Engineer: The target is a DUF2007 domain-containing protein from a candidate division KSB1 bacterium, possibly just one domain of it: MRQKQVVVGKFDNAFEAEIAKGHLAAAGIDASILKDDGGGMFPSLQQTAGVQLVVAETQEKEARAILQEKSILT

The starting antibody Fv is: VH: EVQLVESGGGLVQPGGSLRLSCAASGFTLNIYFDHWVRQAPGQGLEWVAYIFPDLGTTSYADSVKGRFTISADTSKNTAYLQMNSLRAEDTAVYYCARFGFDLPRIRAPFTFDYWGQGTLVTVSS VL: DIQMTQSPSSLSASVGDRVTITCRASQSISSLFAWYQQKPGKAPKLLIYSVSNLQSGVPSRFSGSRSGTDFTLTISSLQPEDFATYYCQQLDDDTRRATFGQGTKVEIK

Where is the site?

Analyst: It covers the target's helical stretch from Ala14 to Ala26, with Asp12, Asn13, Lys35 and the region from Lys70 to Thr74. Binder residues carry HC or LC, for heavy or light chain, and are numbered sequentially along each; unprefixed residues are the target's. All structures and outcomes here are computed, and none is confirmed by experiment.

Engineer: What does HC p.Ile31Leu do?

Analyst: It is predicted to bind more tightly and becomes the incumbent, the design to beat. The starting antibody has no reliable modelled pose, whereas HC Leu31, in CDR-H1, rests against His23. Leucine's different branching may suit that ring, though there are no earlier contacts to compare.

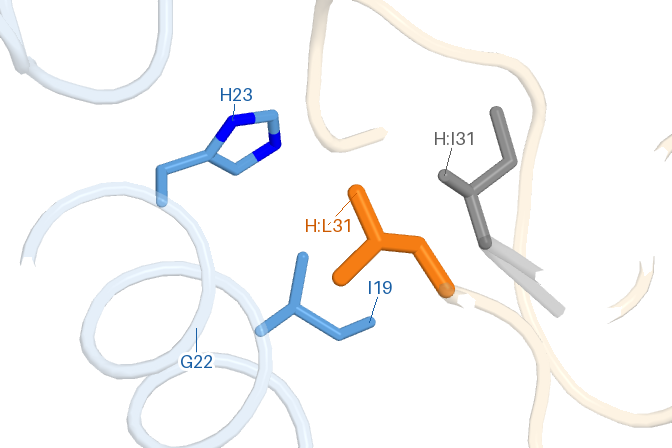
HC p.Ile31Leu is shown near Ile19, Gly22 and His23, with the old side chain gray, the new one orange and target residues blue. Here and below, any dashes link polar atoms that lie close in one sampled model; the discussion ignores those that don't recur across predictions.

Engineer: How about HC p.Leu55Val + LC p.Leu91Ile?

Analyst: The pair underperforms badly in silico. In the incumbent, HC Leu55 in CDR-H2 lies along Glu18, Lys21 and Gly22, and LC Leu91 in CDR-L3 meets Phe15. The new design cannot be placed reliably. Branching nearer the backbone may fit poorly, but either replacement could be responsible.

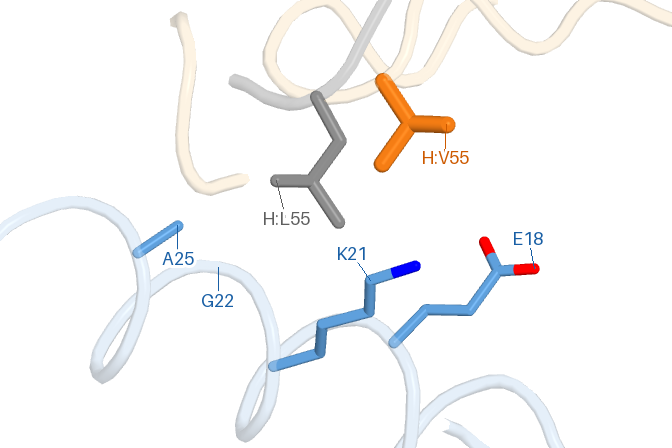
HC p.Leu55Val is shown with Glu18, Lys21, Gly22 and Ala25.

Engineer: And LC p.Asp93Phe?

Analyst: It is expected to reduce affinity, and the pose becomes uncertain. LC Asp93, in CDR-L3, touches Asn13 and Ala14, hydrogen-bonds to the Ala14 backbone, and holds Lys35 through a salt bridge and its own backbone. Phenylalanine offers neither charge nor side-chain hydrogen bonds, which probably explains the loss.

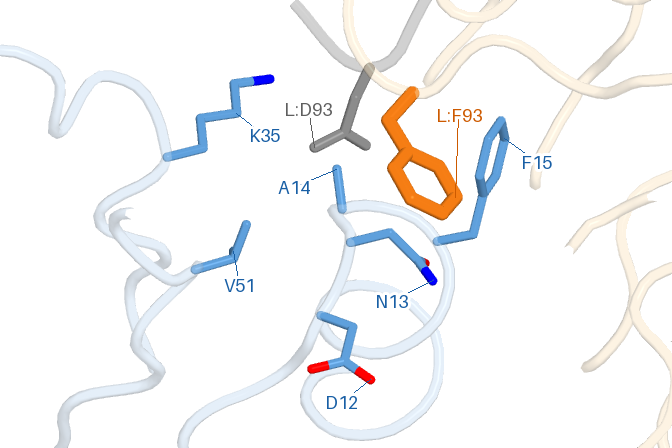
LC p.Asp93Phe is shown with nearby Asn13, Ala14, Phe15 and Lys35.

Engineer: What happens with HC p.Thr57Ala?

Analyst: Predicted binding is much weaker, with no dependable pose. HC Thr57, in CDR-H2, packs against Glu18 and hydrogen-bonds to it. Alanine may be too small to maintain contact there.

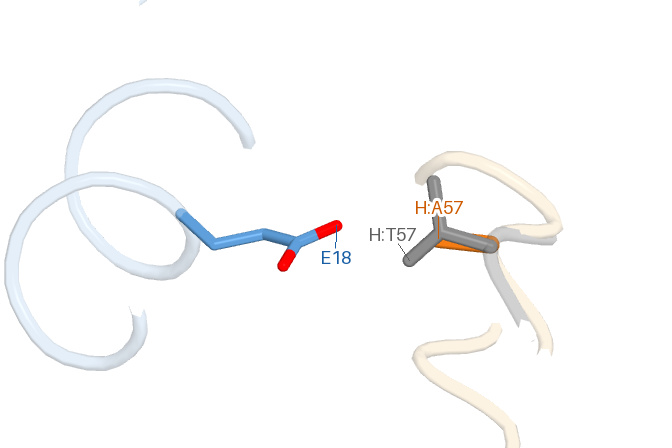
HC p.Thr57Ala is shown beside Glu18.

Engineer: What of HC p.Leu103Trp + LC p.Leu91His?

Analyst: Together they are predicted to be very harmful, leaving the complex unresolved. HC Leu103 in CDR-H3 only grazes His23, while LC Leu91 lies against Phe15. Tryptophan's bulk or histidine's polarity beside that phenyl ring could be the problem.

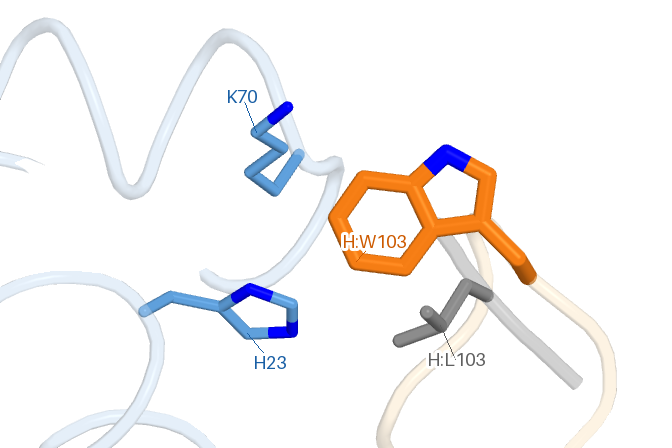
HC p.Leu103Trp is shown with His23 and Lys70.

Engineer: How does HC p.Phe33Asp + HC p.Ile106Trp fare?

Analyst: It is expected to reduce affinity sharply and yields no trustworthy pose. HC Phe33 in CDR-H1 covers Phe15, Glu18 and Ile19, so aspartate would put a negative charge by greasy side chains and a glutamate. HC Ile106 in CDR-H3 sits against Glu16 and Ile72, where tryptophan may not fit.

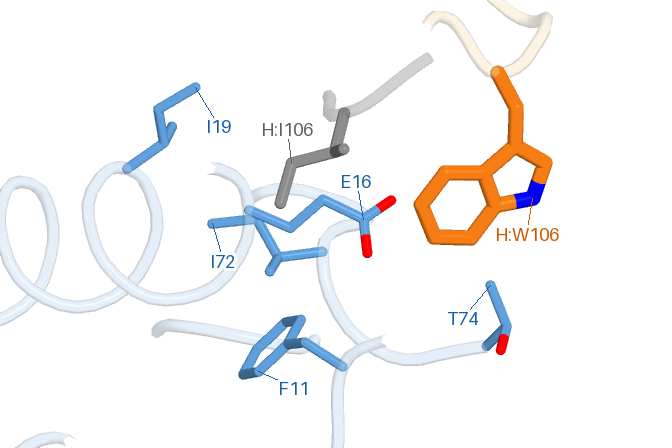
HC p.Ile106Trp is overlaid on the incumbent's pose, near Glu16, Ile19, Ile72 and Thr74.

Engineer: And HC p.Phe52Ile + HC p.Pro104Lys + LC p.Arg96Lys?

Analyst: This design falls far below the incumbent in silico. Beforehand, HC Phe52 in CDR-H2 contacts Glu18 and Ile19, HC Pro104 in CDR-H3 skims Lys70, Ser71 and Ile72, and LC Arg96 in CDR-L3 leans on Phe15 and pairs with Glu18. No firm pose remains. Losing an aromatic face or proline's rigidity could matter, but the effects cannot be separated.

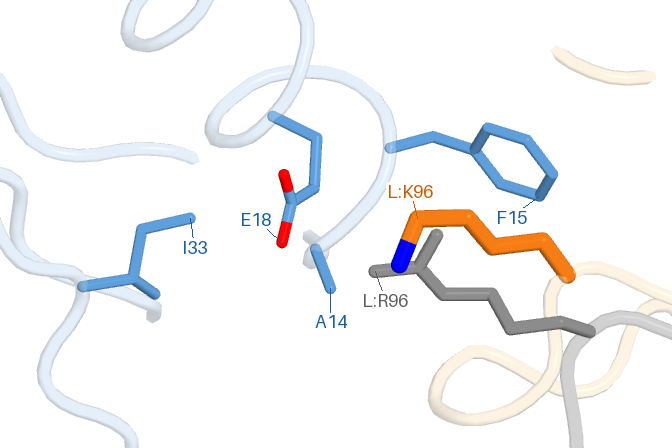
LC p.Arg96Lys is shown with Ala14, Phe15, Glu18 and Ile33.

Engineer: What about HC p.Leu55Ile + HC p.Phe99Tyr + LC p.Leu91Ile?

Analyst: It is predicted to bind far more weakly, without a credible pose. HC Phe99 in CDR-H3 and LC Leu91 both contact Phe15, and HC Leu55 lines the helix from Glu18 to Gly22. These replacements are conservative, so the fit may be sensitive to branching or an added hydroxyl.

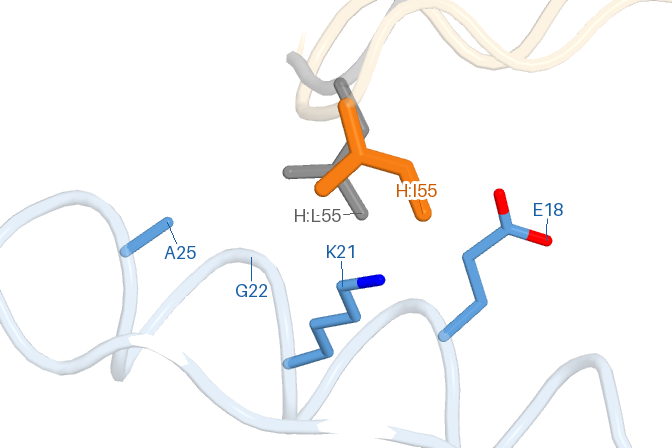
HC p.Leu55Ile is overlaid on the incumbent's pose, with Glu18, Lys21, Gly22 and Ala25.

Engineer: What comes of HC p.Phe52Ile + LC p.Asp92Lys?

Analyst: A large loss of affinity is expected, and the placement is again unreliable. LC Asp92 in CDR-L3 only brushes Phe15, whereas HC Phe52 presses on Glu18 and Ile19. Both designs lacking that ring do poorly, which suggests it matters, although the charge reversal could contribute here.

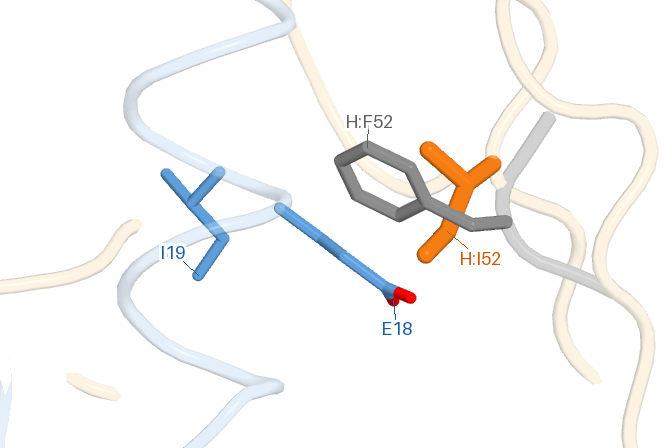
HC p.Phe52Ile is shown with Glu18 and Ile19.

Engineer: How about HC p.Thr57Asp + HC p.Phe101Tyr + HC p.Phe110Leu?

Analyst: This design outperforms the incumbent in silico and replaces it. In CDR-H3, HC Tyr101 keeps phenylalanine's contact with Ile19 and adds a hydrogen bond to His23, while HC Leu110 keeps Glu16 but gives up Phe15 and Ile19. HC Asp57 still packs against Glu18, unexpectedly trading the hydrogen bond for a close like charge, so that bond appears dispensable.

Elsewhere, HC Phe52 gains Gly22, HC Arg105 gains Thr74 and HC Ile106 gains Ala20, while LC Asp93 loses its backbone bond to Lys35. The tyrosine hydroxyl is a plausible benefit, but no replacement is isolated.

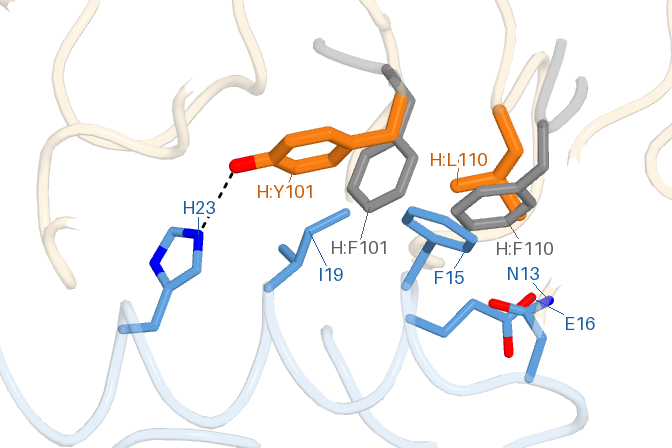
HC p.Phe101Tyr + HC p.Phe110Leu are shown with Phe15, Glu16, Ile19 and His23.

Engineer: And HC p.Phe33Leu + HC p.Tyr101Val?

Analyst: The combination is predicted to be severely harmful, and no clear pose emerges. It removes the HC Phe33 ring from Phe15, Glu18 and Ile19, and the HC Tyr101 ring from Ile19, along with the bond to His23. Smaller aliphatic side chains probably leave Ile19 poorly covered.

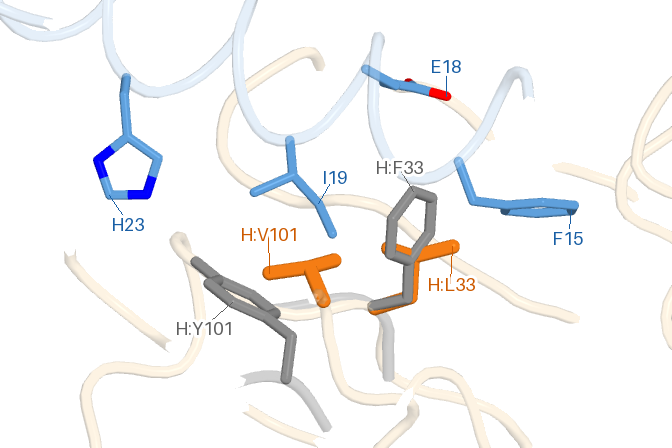
HC p.Phe33Leu + HC p.Tyr101Val are overlaid on the incumbent's pose, with Phe15, Glu18, Ile19 and His23.

Engineer: What does HC p.Phe99Lys do?

Analyst: It is predicted to bind much more weakly. The phenylalanine packs against Phe15, which lysine scarcely reaches. HC Arg107 gains a salt bridge to Asp12, and HC Arg105 loses Thr74. A flexible, charged chain seems a poor substitute for a nonpolar ring here.

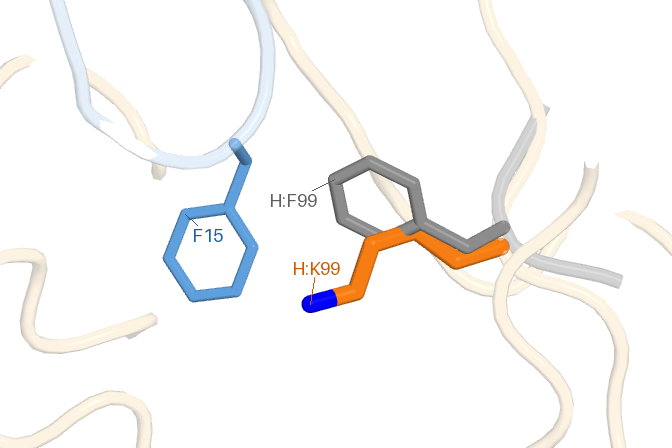
HC p.Phe99Lys is shown beside Phe15.

Engineer: What about HC p.Ala108Ser + LC p.Arg96Lys?

Analyst: The pair is expected to enhance affinity and becomes the incumbent. Neither residue at HC 108, in CDR-H3, makes lasting target contact. LC Lys96 retains arginine's Phe15 contact and Glu18 salt bridge, and adds Ala14. HC Phe99 gains Ile19, while LC Asp93 swaps its packing and hydrogen bond at Ala14 for a bond between backbones.

The slimmer lysine may fit better, though serine could act through loop shape. Lysine's earlier poor showing therefore probably reflects its accompanying replacements.

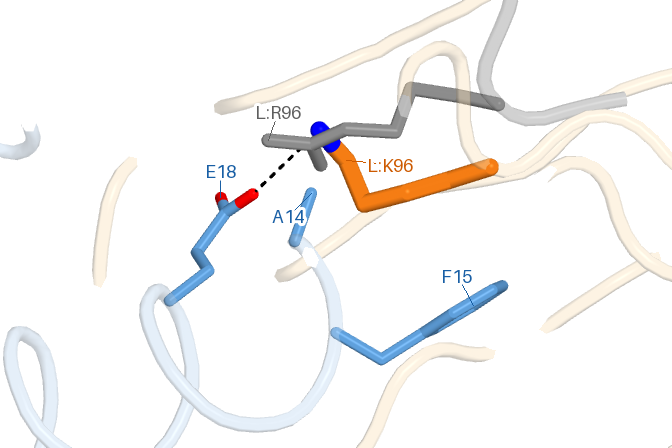
LC p.Arg96Lys is shown with Ala14, Phe15 and Glu18.

Engineer: And HC p.Asp54Val?

Analyst: It is predicted to be helpful and takes over as incumbent. In CDR-H2, aspartate only skirts Gly22, Ala25 and Ala26, whereas valine settles against Gly22 and Ala26. This patch offers no charged partner, so a small hydrophobe likely suits it better. LC Asp93 returns to its earlier Ala14 contacts and LC Lys96 adds packing with Glu18, while HC Leu31 loses Gly22 and HC Phe33 loses Phe15.

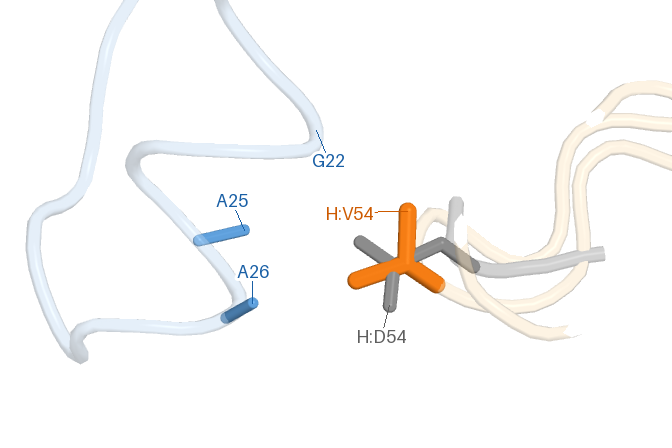
HC p.Asp54Val is shown with Gly22, Ala25 and Ala26.

Engineer: What happens with HC p.Pro53Ala?

Analyst: It is predicted to be harmless but no real gain, so the incumbent stays. Neither side chain at this CDR-H2 position touches the target consistently, and the loop apparently manages without proline.

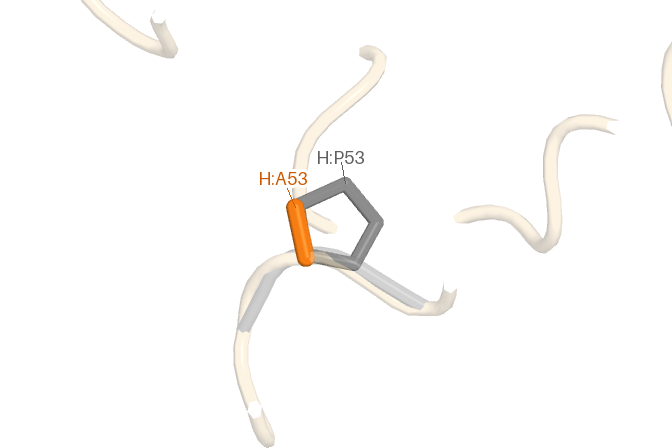
HC p.Pro53Ala is shown with no target residue close enough to draw.

Engineer: Which design is best overall?

Analyst: The one carrying HC p.Ile31Leu + HC p.Asp54Val + HC p.Thr57Asp + HC p.Phe101Tyr + HC p.Ala108Ser + HC p.Phe110Leu + LC p.Arg96Lys. It far outperforms the start in silico, with a confidently modelled interface: VH: EVQLVESGGGLVQPGGSLRLSCAASGFTLNLYFDHWVRQAPGQGLEWVAYIFPVLGDTSYADSVKGRFTISADTSKNTAYLQMNSLRAEDTAVYYCARFGYDLPRIRSPLTFDYWGQGTLVTVSS VL: DIQMTQSPSSLSASVGDRVTITCRASQSISSLFAWYQQKPGKAPKLLIYSVSNLQSGVPSRFSGSRSGTDFTLTISSLQPEDFATYYCQQLDDDTKRATFGQGTKVEIK

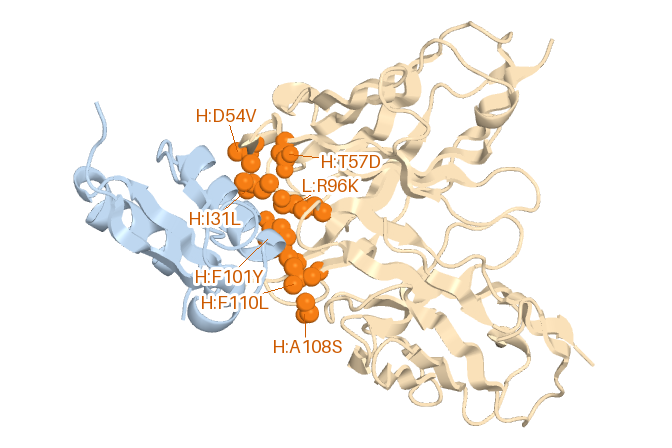
The final complex shows the target in pale blue, the binder in pale orange and side chains differing from the start as orange spheres.

Engineer: What does this target want from a binder?

Analyst: The predictions favor nonpolar cover over the helix: aromatics at HC 33, 52, 99 and 101 around Phe15 and Ile19, leucine at HC 31 against His23, and valine at HC 54 over Gly22 and Ala26. The modelled interface also uses HC Leu55, HC Ile106, LC Leu91 and the HC Tyr101 hydroxyl, though these are never varied alone.

Around that core, they favor complementary charges: LC Asp93 and LC Asp94 for Lys35, LC Lys96 for Glu18, and HC Arg107 for Asp12 and Glu16. They argue most directly against lysine at HC 99, alanine at HC 57 and phenylalanine at LC 93 and, more tentatively, against shrinking the aromatics or reshaping HC Leu55 and LC Leu91.